# An antibody Fv against the helical face of ClpS

The binder covers a largely helical face of ClpS, the ATP-dependent Clp protease adapter protein from Candidatus Nitrosoglobus terrae. Hydrophobic side chains lie among charged ones here, and an acidic loop runs along one edge. All structures, and all gains, losses and ties, are computed rather than measured.

Target: MGWLMGKLYPDEGNKDIFAIGVAKPKIKPPSMYKVVMLNDDYTPMEFVVKILQTFFAMNLEQATRIMWQVHIEGQGICGVFTYEIAETKMAQVNEYSVNNQHPLKCILEKA

Starting Fv: VH: QVQLVQSGGGLVKPGGSLRLSCAASGFTSRKGLESWIRQAPGKGLEWVSDIITLSGKREYADFVKGRLTISRDNVKNSMYLHMNSLRVEDTAVYYCARHTEGNHVWGQGTLVTVSA VL: EIVMTQSPGTLSLSPGETATLSCRASQMISPFPLAWYQQRRGQAPRLLIYGDFLRYTDTPDRFRGSGSGTDFILTISRLEPEDFAVYYCQYYQSGLTTFGQGTKLEIK

Co-folded model of the target and the binder:
Amino acid sequence: MGWLMGKLYPDEGNKDIFAIGVAKPKIKPPSMYKVVMLNDDYTPMEFVVKILQTFFAMNLEQATRIMWQVHIEGQGICGVFTYEIAETKMAQVNEYSVNNQHPLKCILEKA
Amino acid sequence: QVQLVQSGGGLVKPGGSLRLSCAASGFTSRKGLESWIRQAPGKGLEWVSDIITLSGKREYADFVKGRLTISRDNVKNSMYLHMNSLRVEDTAVYYCARHTEGNHVWGQGTLVTVSA
Amino acid sequence: EIVMTQSPGTLSLSPGETATLSCRASQMISPFPLAWYQQRRGQAPRLLIYGDFLRYTDTPDRFRGSGSGTDFILTISRLEPEDFAVYYCQYYQSGLTTFGQGTKLEIK
């Protein structure tokens, strides 16, 4: 996240220009992302529960709670992960849904 | 302390109109399902209308036929039931309710009486 | 249209007994859309059970939801005085939302 490489910069308006004596950068924890499931009018509740159990390791009670949250609130958080894992989870859900002819999908939001 | 406070009921003649109000307080999020449910004297609960606050999606019971409409004022965090072309059979206590997975709250109810 | 029919209309029992309240759907319904509400006299309803079987926050564990398909049951064990009230089932799904007509649980 952010600019760096070859640019190793220090501030919002600053750049990595020839810095000698620059303090070692602090290592930040990776940014975390929410996998957010979106409600729709067509996907059966049972399919949503199956998705949550299969791809997010939820038990029946947890999956049913989240499914109902999606249904009544319009969306629900399925889990919080590093970007790469969140993207994989989102892709798995979206592909599985398409393969089963349901419009159900997830999106990512930075946590 | 979350709560819903209702107002706007009363006596009206058939064909008349009313606006019921439901003011939310103590909520930290505007997400959820907001509903109107009515109960005729001595009778059971009857669903009237829902709105999903995040999307603005609205649903109505078939008996409504466009006479009752739900709306929301996001600034005031309030919900309204706009009632038009009222009939004697619309006489009931009208409840507003708000559901989230973590909170399920009802207002105190507002009596609407439709009488010639 | 899905109609939810509750039985019995009135159930007379004593504290300490077990109440069994039935809710029947007019057609087969898929799992998870059913809720149960309690309404004490002079009060607004409160949610007890949702998702067919999940107890809502602060619902005592003596309340249990079960059933599937067309037949759903609310079981209330070890009845307390405050449990004598009217109970409603609700089928909730976007676009299709209905209450049953209620079962009155009264003290014998």

Binder residues carry HC (heavy chain) or LC (light chain), and unlabelled residues belong to the target. Numbering is sequential along each chain. Each variant is made from, and compared with, the best design so far.

## The helices and their borders

HC E101Y + LC G51Y is expected to hurt badly. HC Glu101 lies against Gln69 and makes a backbone hydrogen bond to Glu73, while LC Gly51 grazes Thr64 and Trp68. The variant has no reliable modelled pose, so crowding by either tyrosine is only a guess.

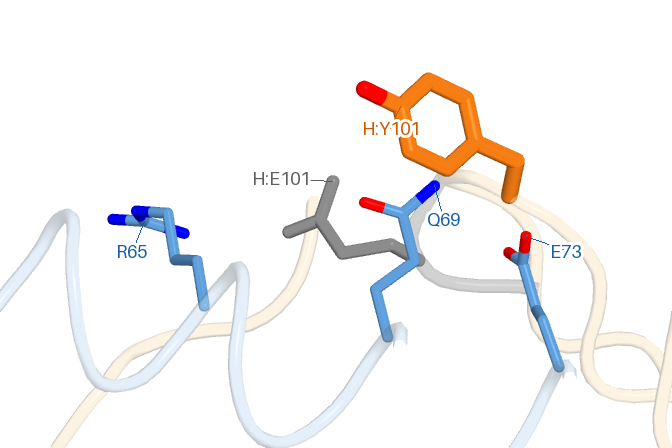
HC E101Y laid onto the earlier pose near Arg65, Gln69 and Glu73, with the old side chain gray, the new one orange and target residues blue. Here and below, any dashes link polar atoms that lie close in one sampled model; the discussion ignores those that don't recur across predictions.

LC Y56F + S94N ranks higher and becomes the best design so far. LC position 56 has no stable target contact with either ring. LC Ser94 hydrogen-bonds to Asp41 and His71, whereas the asparagine only brushes Asp41, so the contacts do not explain the gain.

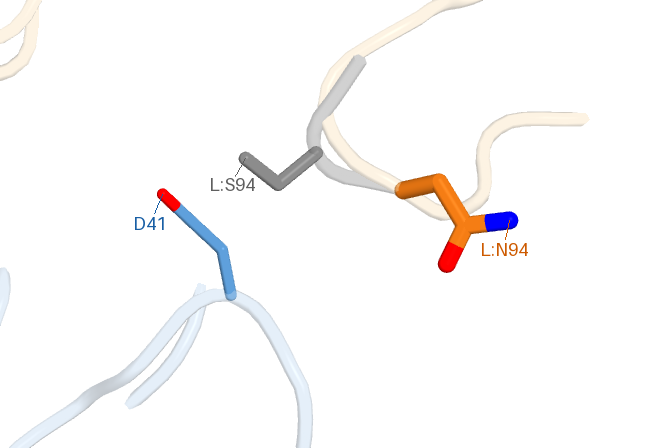
LC S94N beside Asp41, with the old binder laid onto the new pose.

HC L54I + LC F53P brings a large predicted loss. HC Leu54 rests against Gly74 and Gln75, and LC Phe53 covers Leu60 and Thr64, but their replacements hardly reach the target. The backbone hydrogen bonds from HC Leu33 to Ile72 and from HC Glu101 to Glu73 also disappear, suggesting a wider disturbance.

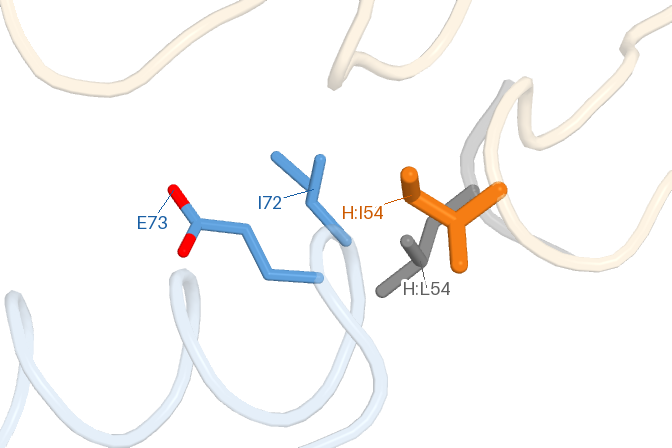
HC L54I near Ile72 and Glu73, with the old binder laid onto the new pose.

HC L33P + K57Y is expected to reduce affinity. Proline still touches Ile72 but, lacking an amide hydrogen, loses the backbone hydrogen bond of HC Leu33. Tyrosine gives up the salt bridge from HC Lys57 to Asp41 and finds no lasting partner. Either loss could matter.

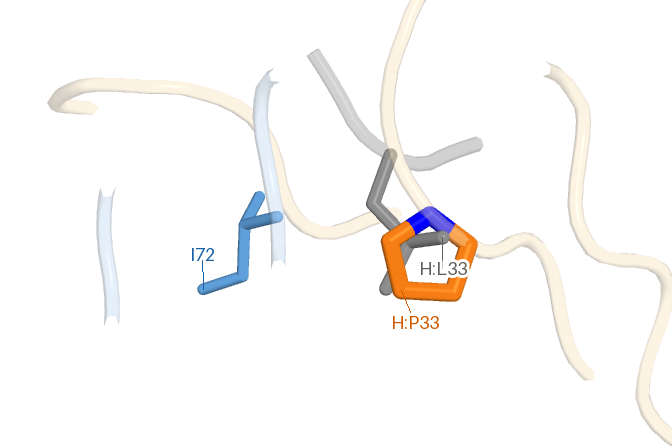
HC L33P next to Ile72.

LC P31N + Y50W ranks lower. The tryptophan extends the framework contact at LC position 50 from Trp68 to Thr64 and Arg65. However, the asparagine drops the proline's contact with Glu46, and LC Phe53 leaves Leu60. A new hydrogen bond from LC Ser30 to Glu46 apparently does not compensate.

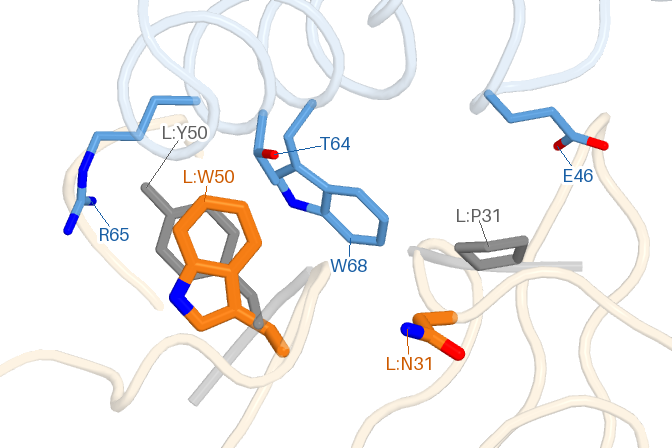
LC Y50W and P31N with Glu46, Thr64, Arg65 and Trp68.

## Asp41 and His71

For HC I52Y + K57F, the prediction is a loss. HC Ile52 only skims the stretch from His71 to Gly74, while tyrosine meets His71 and hydrogen-bonds to it. Phenylalanine, though, forfeits the salt bridge to Asp41. Both aromatic replacements of HC Lys57 break this pair, which suggests that its charge is useful.

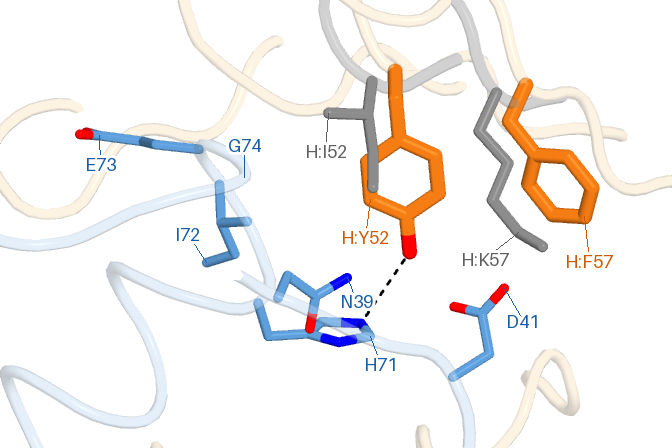
HC I52Y and K57F near Asp41, His71 and Ile72.

HC I52R + K57R + LC G95K is expected to enhance affinity, and all three changes are carried forward. HC Arg52 adds a salt bridge to Asp41 and a hydrogen bond to the His71 backbone. HC Arg57 keeps the existing bridge and lies against Asp41, which LC Lys95 also reaches, unlike the glycine. Positive charge around this carboxylate plausibly helps, although no single change can be credited.

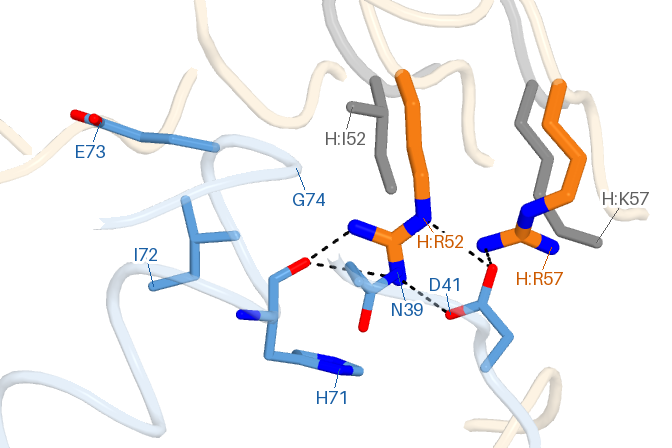
HC I52R and K57R near Asp41 and His71.

HC R52I + H99L + LC N94G ranks about level and is not adopted. Isoleucine trades the arginine's salt bridge and hydrogen bond for contact with Gly74. Leucine touches Ile72 as the histidine does, and glycine loosens the asparagine's current contact with Asp41. HC Arg52 may be dispensable while other basic residues remain nearby, or the accompanying changes may offset its removal.

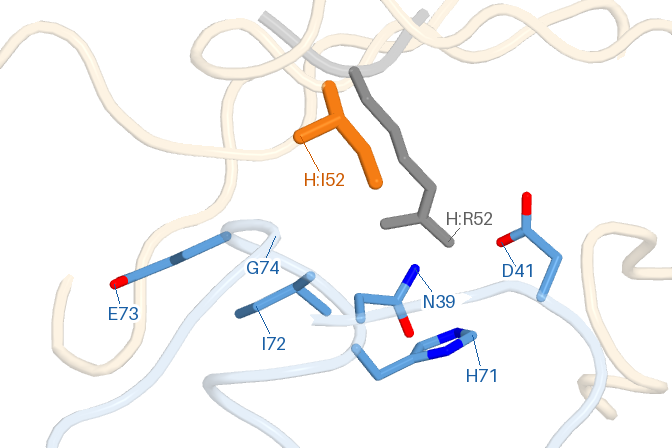
HC R52I near Asp41, His71 and Gly74.

LC D52G + Y92Q gives a predicted gain and is now the best design so far. LC position 52 makes no persistent target contact before or after. LC Tyr92 leans on Trp68 and His71, while the slimmer glutamine stays against His71 and hydrogen-bonds to it. Neighbouring LC Gln93 gains contact with Met45 and a hydrogen bond to its backbone, so the loop may sit better.

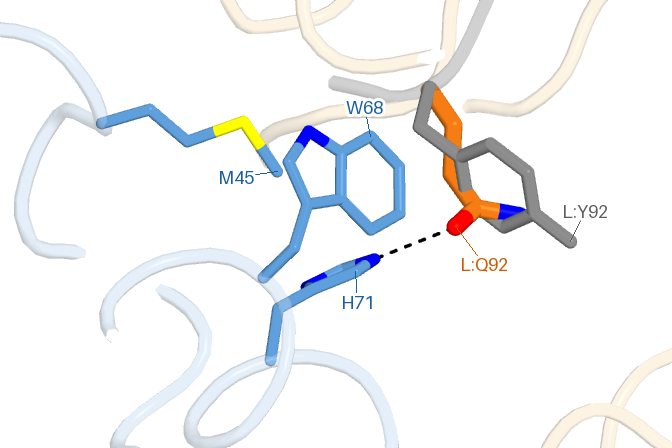
LC Y92Q with Met45, Trp68 and His71.

## The patch around Leu60, and the Ile72 side

HC L33H + LC L54F is expected to hurt. Histidine preserves both the leucine's contact and its backbone hydrogen bond with Ile72. At LC position 54, phenylalanine keeps Glu61 and Thr64 but exchanges Arg65 for Leu60, and LC Phe53 loses all its packing there. The new ring seems to displace its neighbour.

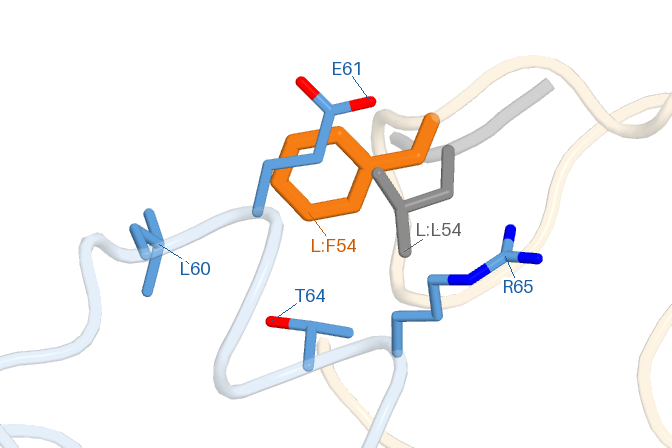
LC L54F among Leu60, Glu61, Thr64 and Arg65.

LC F32V + Y50N also ranks lower. LC Phe32 spans Met45, Glu46, Val49, Leu60, Thr64 and Met67. Valine gains a backbone hydrogen bond to Trp68 but no longer reaches Glu46, Leu60 or Thr64. Asparagine still meets Trp68, as the tyrosine does. Thinner coverage of this mostly hydrophobic patch is a likely cost.

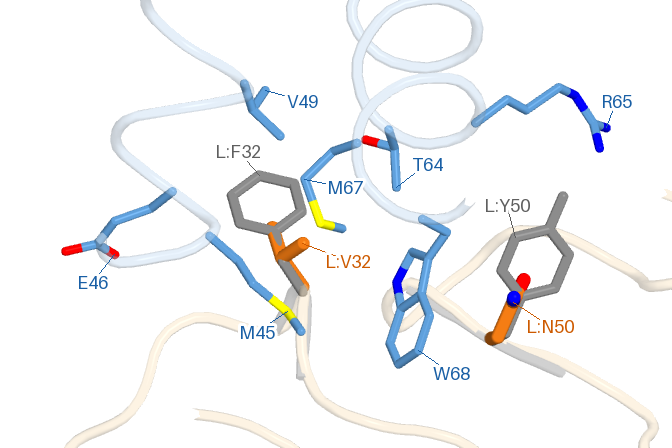
LC F32V and Y50N with Met45, Val49, Thr64 and Trp68.

With HC G32S + H99N + LC Q92P, predicted affinity falls sharply. The HC contacts alter little: position 32 stays marginal to Ile72, and position 99 stays against it. Proline, however, loses the glutamine's hold on His71 and just grazes Trp68. LC Gln93 lets go of Met45, and LC Lys95 loses a hydrogen bond to Tyr42, pointing to a disrupted CDR-L3.

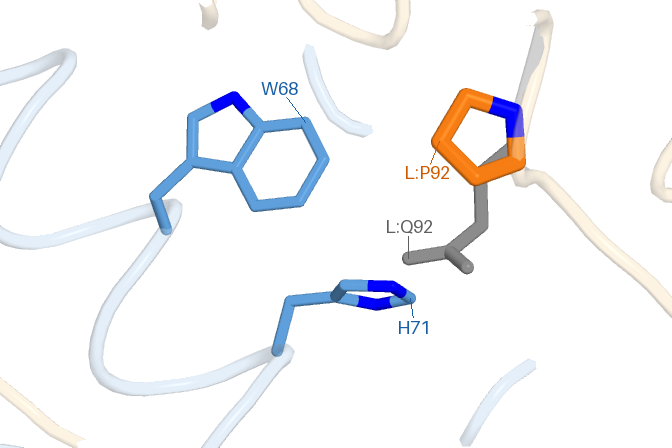
LC Q92P near Trp68 and His71.

HC G32S + L33F leaves the ranking essentially unchanged and is not kept. Serine, like glycine, scarcely meets Ile72. Phenylalanine stays against Ile72 without the leucine's backbone hydrogen bond. That bond therefore looks dispensable here, and the serine alone is unlikely to explain the previous variant's drop.

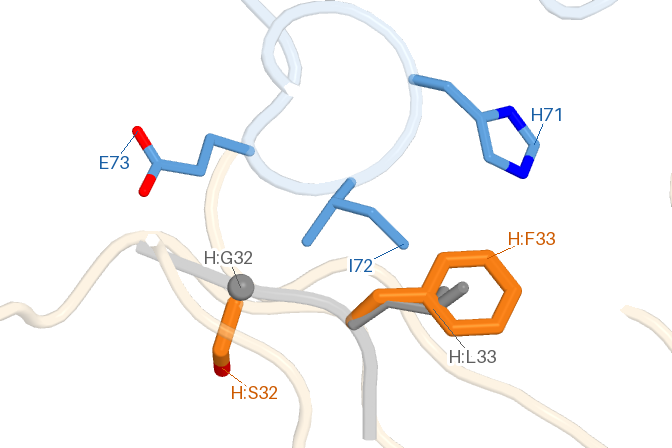
HC L33F and G32S beside His71, Ile72 and Glu73.

HC L33Y + LC F32M + F53S comes out as a predicted loss. Tyrosine, like phenylalanine, keeps the Ile72 contact without the backbone bond. Methionine covers most of the LC Phe32 footprint but misses Leu60, and serine abandons Leu60, Glu61 and Thr64. Uncovering this patch probably outweighs new hydrogen bonds from HC Arg52 to Ile72 and HC Arg57 to Tyr42.

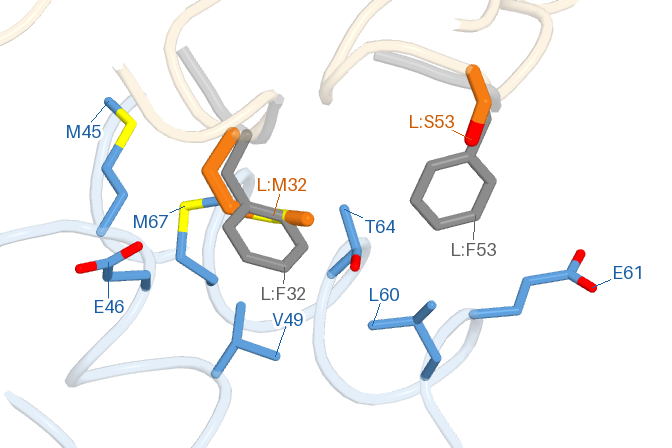
LC F32M and F53S with Met45, Leu60, Glu61 and Thr64.

HC G32N + LC F32Y is expected neither to help nor to hurt, and is not retained. Asparagine remains as peripheral to Ile72 and Glu73 as glycine. Tyrosine reproduces every contact of LC Phe32, consistent with an aromatic ring suiting this position better than valine or methionine.

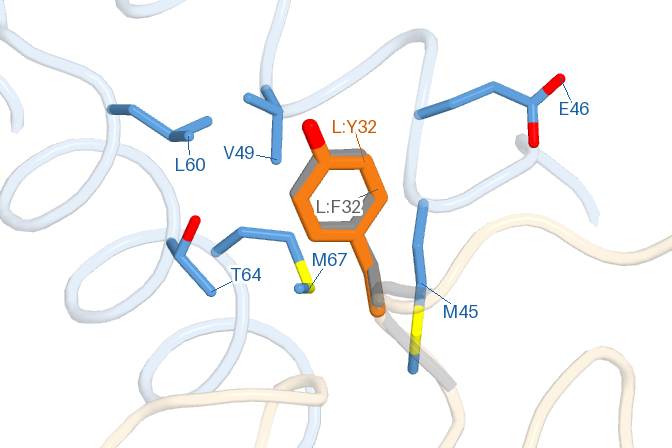
LC F32Y against Met45, Val49, Leu60 and Met67.

## The resulting interface

The best design overall carries HC I52R + K57R and LC D52G + Y56F + Y92Q + S94N + G95K. It ranks far above the start, and its interface is predicted with confidence.

Final Fv: VH: QVQLVQSGGGLVKPGGSLRLSCAASGFTSRKGLESWIRQAPGKGLEWVSDIRTLSGRREYADFVKGRLTISRDNVKNSMYLHMNSLRVEDTAVYYCARHTEGNHVWGQGTLVTVSA VL: EIVMTQSPGTLSLSPGETATLSCRASQMISPFPLAWYQQRRGQAPRLLIYGGFLRFTDTPDRFRGSGSGTDFILTISRLEPEDFAVYYCQYQQNKLTTFGQGTKLEIK

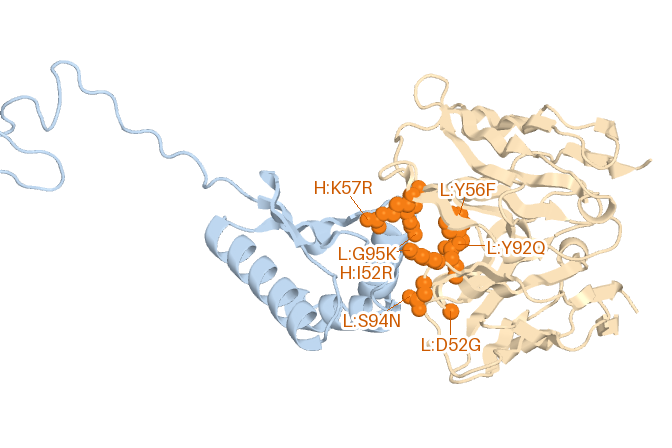
The final complex, with the target pale blue, the binder pale orange and side chains that differ from the start as orange spheres.

Because changes were always tried in groups, preferences at individual positions are inferences. The predictions favor aromatic cover over the patch formed by Met45, Val49, Leu60, Thr64 and Met67: phenylalanine or tyrosine at LC 32 and phenylalanine at LC 53, flanked by LC Leu54 and with LC Tyr50 against Trp68.

Around Asp41 they favor positive charge, especially at HC 57, with support from HC Arg52 and LC Lys95. His71 suits a hydrogen-bonding glutamine at LC 92, beside LC Gln93 on Met45. Ile72 accepts leucine or phenylalanine at HC 33, while HC Leu54 and HC Glu101 hold the nearby edge at Gln75 and Gln69.

The predictions argue against aromatics at HC 57, smaller side chains at LC 32 or 53, and added bulk that draws LC Phe53 off Leu60. They also disfavor proline at HC 33, LC 53 or LC 92, and the pairing of tyrosines at HC 101 and LC 51.